Scientist: A tryptophan in one of the target's loops lies against the first helix of our minibinder. The target is a MerR regulatory protein from Actinomycetes.

Target: MRHYHQIGLLPEADRDSSGYRRYGAKAVVSLIKIRTLANAGVPLSQIGRMLQADASTFAEAVQQIDSRLHDEIERLETSRKQIAQLAAGDSLALPPEVISYLDLLREIGVSERIVEAERDGWILVVAAWPEDIPAVMAAKIAQLDDPQLVRLYRILSEIFENDDAGDDDPRLAEAADIMADLAEQAYTSGEINPDEVAHDDPPFDLLDALAVESDPRVERLLGLMRERGWAGWIRMERLAEPPDYDERVRGNAKRSADYSFEGAVRDLATGTSHRSRFTSEKGKP

Starting binder: MDLILFFLFVWFFLNFFPNKKMRRRFIEFFERVLEVMRRGDDEDQPEEALEIVEEFREEEEEEEEE

The two are predicted to dock like this:
Amino acid sequence: MRHYHQIGLLPEADRDSSGYRRYGAKAVVSLIKIRTLANAGVPLSQIGRMLQADASTFAEAVQQIDSRLHDEIERLETSRKQIAQLAAGDSLALPPEVISYLDLLREIGVSERIVEAERDGWILVVAAWPEDIPAVMAAKIAQLDDPQLVRLYRILSEIFENDDAGDDDPRLAEAADIMADLAEQAYTSGEINPDEVAHDDPPFDLLDALAVESDPRVERLLGLMRERGWAGWIRMERLAEPPDYDERVRGNAKRSADYSFEGAVRDLATGTSHRSRFTSEKGKP
Amino acid sequence: MDLILFFLFVWFFLNFFPNKKMRRRFIEFFERVLEVMRRGDDEDQPEEALEIVEEFREEEEEEEEE
Repeated sequence: MRHYHQIGLLPEADRDSSGYRRYGAKAVVSLIKIRTLANAGVPLSQIGRMLQADASTFAEAVQQIDSRLHDEIERLETSRKQIAQLAAGDSLALPPEVISYLDLLREIGVSERIVEAERDGWILVVAAWPEDIPAVMAAKIAQLDDPQLVRLYRILSEIFENDDAGDDDPRLAEAADIMADLAEQAYTSGEINPDEVAHDDPPFDLLDALAVESDPRVERLLGLMRERGWAGWIRMERLAEPPDYDERVRGNAKRSADYSFEGAVRDLATGTSHRSRFTSEKGKP
Repeated sequence: MDLILFFLFVWFFLNFFPNKKMRRRFIEFFERVLEVMRRGDDEDQPEEALEIVEEFREEEEEEEEE
């Protein structure tokens, strides 16, 4: 009672001969309305505006509250389904469109090893950007109409299915041809802009060094991509003056005399991990 | 997830994503995740990765309210 008077939701009651407040039936009805709306999660400031509105404005506000409650019920039911999946031993569910995309990768011949890695990557992306997933998945599915991308997935599946294949695998050169062609198409169409990343600091080079350390075939791919005019892995950079590479001899790699992948790796190895700058003092960046 | 396979995923994801603003945000996110994966403290990796995800989700929601 007293709280609602303090914020102006109830009119002041008459006082009896002892100075105590007393409330008529209209005040009780108003209190019931306020309690009903408050229990439905409506902020007290909004309740005040609703009670002062005309009947059509009040009805519209109630309809909006009902719509929000309906949406919350759907969200909670989704959460209950996710918990039931965990109780049954299932992993956290992905959106149906992501599951369909992963199945499409299997249909075009992508290995389970790569599909499982894609699944893990999509779990991270979905958690960070859930509202963007429908548009992102539509774009990714449309990209699978490109036969070059499908072939790249298949080649990489074959290469990385076996850990004992060396860095001299001739399929690495074919993969690099496709990767460079796709990068060039994206650059030409404006989908990527290497100039935005051309001023990247040394930590970007450290992450590429981590990729190289993970597998010697990655080091070979980076070298093959430099021969084709592209540097970097995570942040790709179009080289201003590419090595002496003739497209007529694609796949028959001519070693560029002005290319030195080992020199780039040494420079990366002397860098610092300033990306490990610390966030532990409640300092989420 | 195997680091090599994570790098393949990131390559496919970033090089075919058309929105330049979102691409920059994705690069920053993946760089943070890679740093957590590179550390030798496996006990804290899931909690640190979750914190990164929640941070980027909150920033994205603030930008959409603009």

Colleague: That tryptophan is the target's W233. Every structure and outcome here is computed, with nothing measured in a lab.

Scientist: What happens with I to V at position 27, in the binder's second helix, and R to E at position 57, in its third?

Colleague: The pair is expected to hurt. I27 has no steady contact, while R57 rests against the target's A128 and P130. Glutamate might be repelled by the nearby target residues E131 and D132, but the variant has no reliable pose to confirm that. The starting design remains the running best.

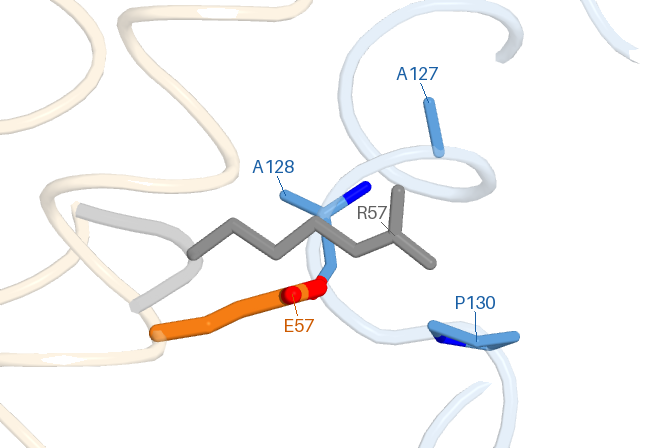
R to E at position 57 near the target's A127, A128 and P130, with the old side chain gray, the new one orange and target residues blue. Throughout, dashed lines are the polar contacts of just the one model drawn; only those that persist from model to model count as bonds in the text.

Scientist: How about F to Y at position 12, in the first helix, with N to L at position 15, in the following loop?

Colleague: That gives a large predicted loss. F12 sits among the target's L149, L152, Y153 and L156, whereas N15 only grazes the target. Burying a hydroxyl in that greasy pocket could be costly, though the new pose is uncertain and either mutation may be responsible.

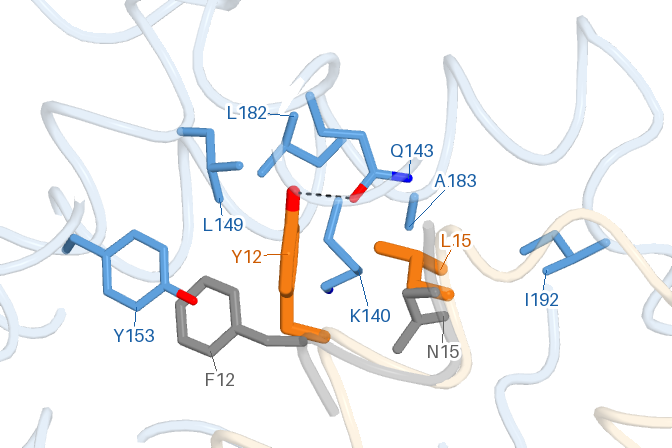
F to Y at position 12 and N to L at position 15, with target residues including K140, Q143, L149 and Y153.

Scientist: And L to F at position 14, in the first helix, with E to P at position 35, in the second?

Colleague: Computed binding goes down. L14 just brushes the target's I234, and E35 its R275. Proline tends to disrupt helices and phenylalanine adds bulk, but without a dependable pose both explanations are guesses.

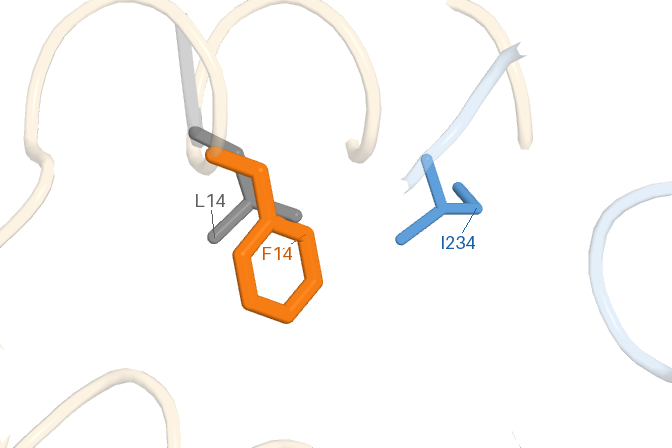
L to F at position 14 beside the target's I234.

Scientist: Suppose L to F at position 14 comes with R to Y at position 32, in the second helix?

Colleague: That is predicted to be very damaging. R32 has no lasting target contact, and the variant cannot be placed with confidence, so contacts don't explain the drop. Suspicion falls on F14, shared with the previous design, but it never appears alone.

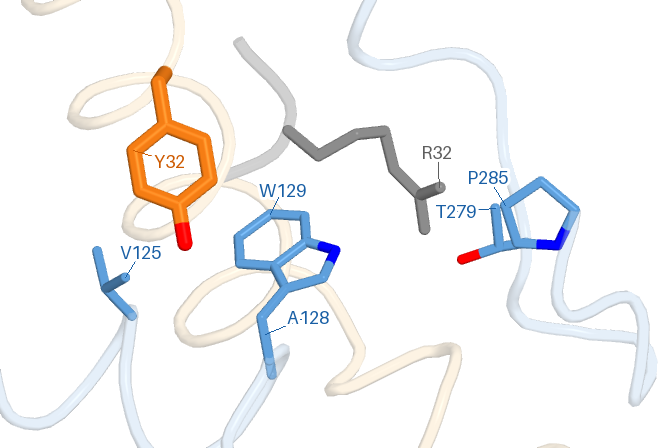
R to Y at position 32, overlaid on the earlier design's pose, with target residues including V125, A128 and W129.

Scientist: What about F to H at both positions 13 and 29?

Colleague: A predicted loss. From the first helix, F13 touches the target's W122 and V125; from the second, F29 covers its L124, A128 and W129. Histidine is more polar and probably suits these nonpolar surfaces less, although its placement is unreliable.

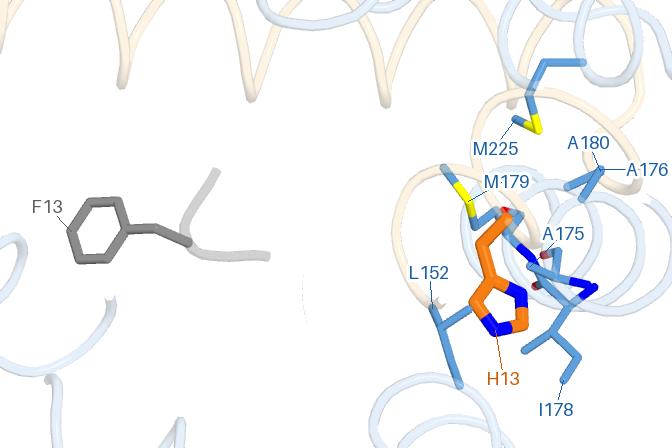
F to H at position 13, overlaid on the earlier design's pose, with target residues including L152, I178 and M179.

Scientist: Take F to Y at position 17, in the loop, and F to A at position 30, in the second helix.

Colleague: Together they are expected to hurt. Y17 keeps the contact with the target's V136 and adds A139, but A30 no longer reaches its V125. The binder's F13 also loses V125, and D2 loses a salt bridge to the target's R113. Removing the ring at position 30 may leave a gap, even though the binder's F26 now reaches V125.

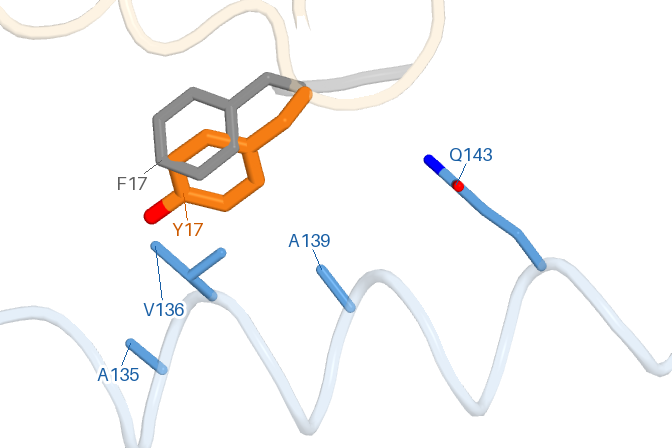
F to Y at position 17 near the target's A135, V136, A139 and Q143.

Scientist: What of I to L at position 4 and F to L at position 12, both in the first helix?

Colleague: Computed binding goes up, making this the running best. L4 keeps the target's F160 and D215 but drops V218. L12 gives up L149 while retaining L152, Y153, L156 and a backbone hydrogen bond to K140. Elsewhere, the binder's L3 gains the target's L210. Leucine may fit the pocket at position 12 more comfortably while staying nonpolar, but the contacts don't clearly explain the gain.

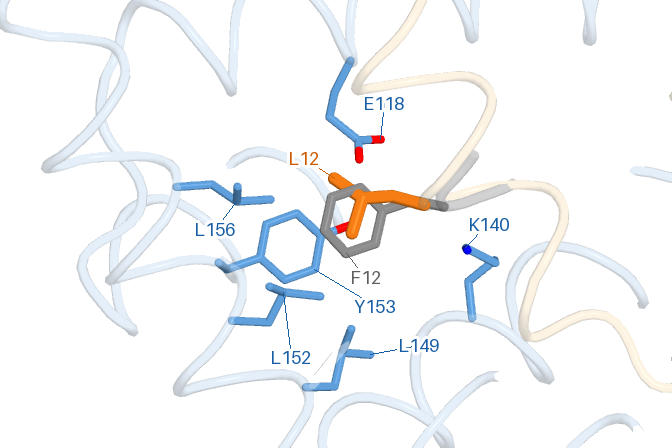
F to L at position 12 with target residues including K140, L149, L152, Y153 and L156.

Scientist: Then F to Q at position 7, in the first helix, with L to A at position 34, in the second?

Colleague: This is predicted to be advantageous, and both mutations join the running best. F7 lies against the target's L210, A211 and W233, with a backbone hydrogen bond to W233. Q7 stays against A211 and W233, and hydrogen bonds to W233 and the backbone of L207. The pose shifts, A34 trades the target's L207 for L206, and the binder's W11 gains a hydrogen bond to the W233 backbone. Glutamine's amide plausibly satisfies polar groups that a phenyl ring cannot, though the smaller alanine may contribute too.

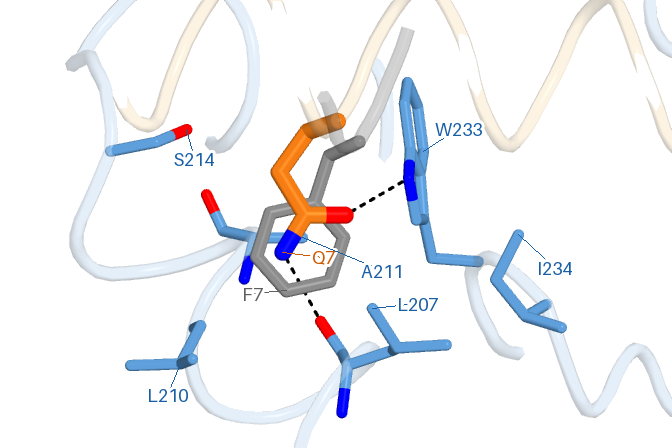
F to Q at position 7 with target residues including L207, L210, A211 and W233.

Scientist: In the third helix, what about P to N at position 46 and E to D at position 60?

Colleague: They are predicted to be tolerated, with little change, so the running best stands. Position 46 makes no steady contact either way. The shorter D60 loses packing against the target's W129 but keeps the hydrogen bond to it, and still sits near the like-charged D132.

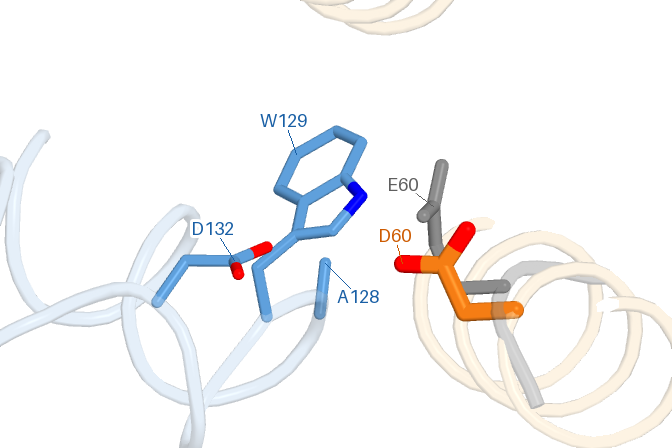
E to D at position 60, with the old binder overlaid on the new pose, near the target's A128, W129 and D132.

Scientist: And E to K at position 51 with E to R at position 64, in that same helix?

Colleague: A predicted gain, and this becomes the running best. Neither glutamate holds a steady contact, nor does K51, but R64 forms salt bridges with the target's E131 and D132. The binder's N15 also gains a backbone hydrogen bond to the target's Q143. Matching the acidic patch is the likeliest reason, although K51 also makes the binder less negative.

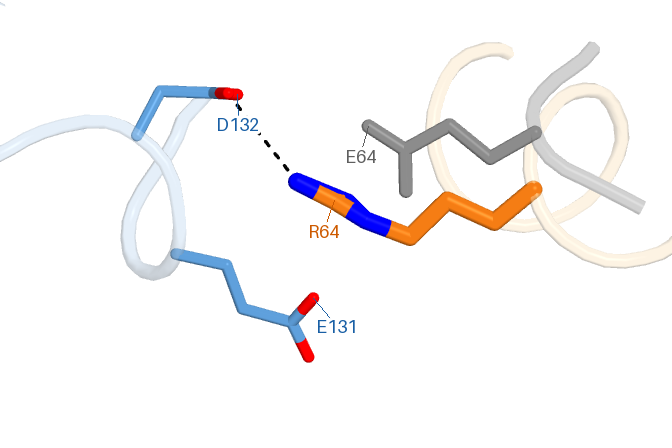
E to R at position 64 beside the target's E131 and D132.

Scientist: How does L to I at position 14 fare with F to G at position 26, in the second helix?

Colleague: Computed binding falls. L14 now packs against the target's I234 and F26 against its W129, but both replacements scarcely reach those partners, and the pose moves. Glycine removes an aromatic surface and may also loosen the helix. The running best is unchanged.

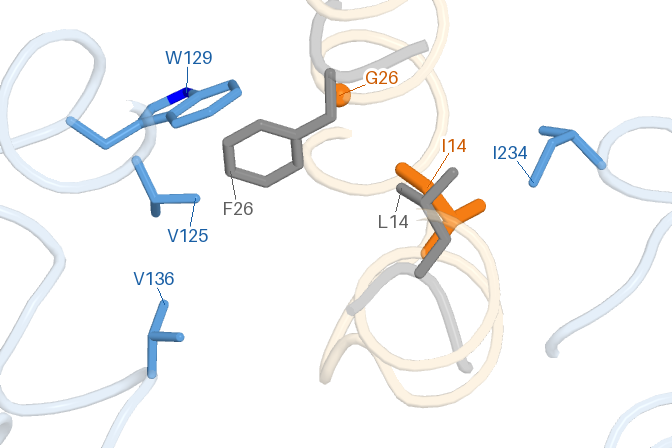
F to G at position 26 and L to I at position 14, with the target's V125, W129, V136 and I234.

Scientist: What about V to F at position 10 and W to L at position 11, in the first helix?

Colleague: They are predicted to be damaging. F10 adds the target's L207 to its I234 contact. L11 keeps M179 and W233 but loses L152, L182, I234 and the hydrogen bond to the W233 backbone. Leucine lacks tryptophan's breadth and ring NH, which probably outweighs the added contact.

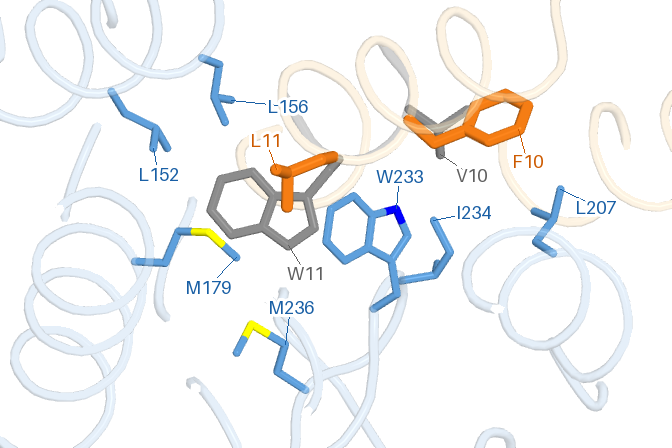
W to L at position 11 and V to F at position 10, with target residues including L152, M179, L207, W233 and I234.

Scientist: And L to G at position 5 with F to V at position 6, early in that helix?

Colleague: Those are expected to hurt. L5 leans on the target's R113 and A117, whereas G5 merely skims A117. Position 6 hardly meets the target's L207 with either side chain. Lost packing and a floppier helix are plausible causes.

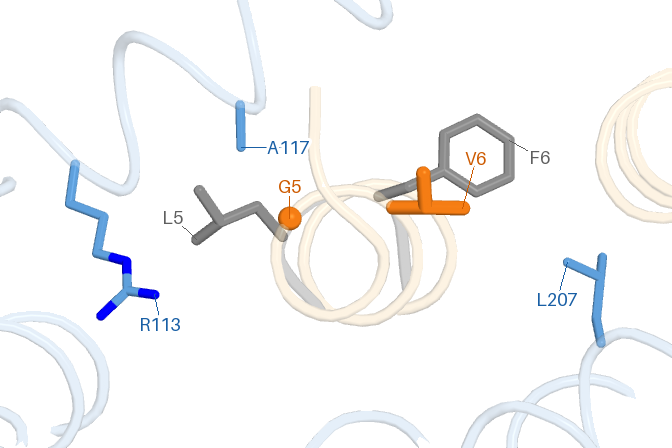
L to G at position 5 and F to V at position 6, near the target's R113, A117 and L207.

Scientist: What about R to I at position 57 and E to W at position 60, in the third helix?

Colleague: Computed binding goes down sharply. R57 meets the target's A128 and P130, and E60 its W129, but neither replacement holds a steady contact, and the pose shifts. These nonpolar side chains seem unable to keep that part of the helix in place.

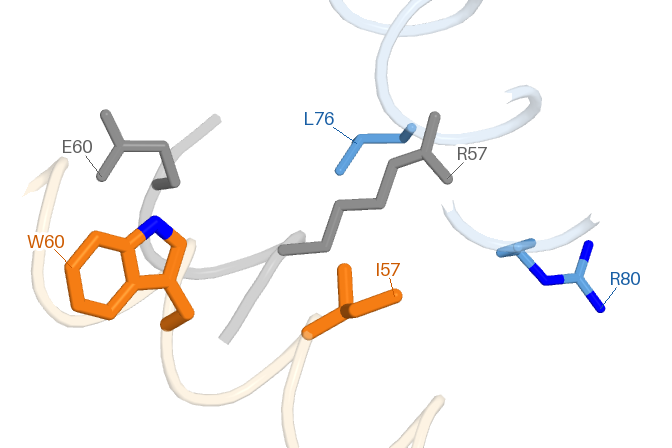
E to W at position 60 and R to I at position 57, with the old binder overlaid on the new pose and the target's L76 and R80.

Scientist: So which design comes out best?

Colleague: The one carrying L4, Q7, L12, A34, K51 and R64, a large predicted gain over the start with a confidently modelled interface.

Its sequence: MDLLLFQLFVWLFLNFFPNKKMRRRFIEFFERVAEVMRRGDDEDQPEEALKIVEEFREEEEEEREE

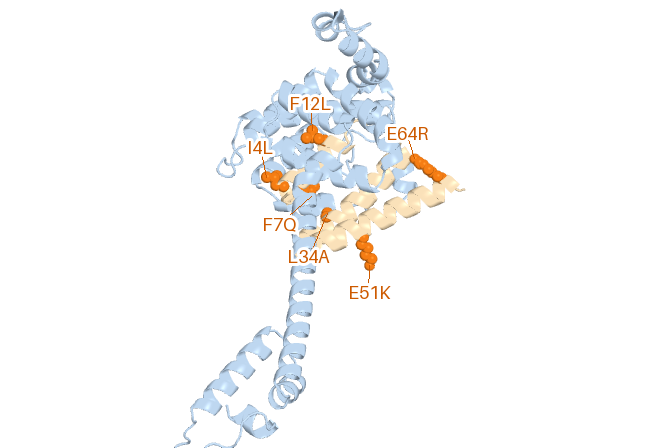
The whole final complex, with the target pale blue, the binder pale orange and side chains that differ from the start as orange spheres.

Scientist: What does this target want from a binder?

Colleague: Mutations come in pairs, so individual roles are inferred. The predictions favor a largely nonpolar first helix, with leucines at binder positions 4, 5, 12 and 14, phenylalanine at 13, and hydrogen bonding to the target's W233 from glutamine at 7 and tryptophan at 11. They favor phenylalanines at binder positions 26, 29 and 30 against the target's L124 to W129 stretch, arginine at 57, an acidic residue at 60, and arginine at 64 facing the target's E131 and D132. They argue against glycine or proline in the contacting helices, more polar rings at 12, 13 and 29, shrinking 11 or 30, phenylalanine at 14, and nonpolar replacements at 57 and 60 together.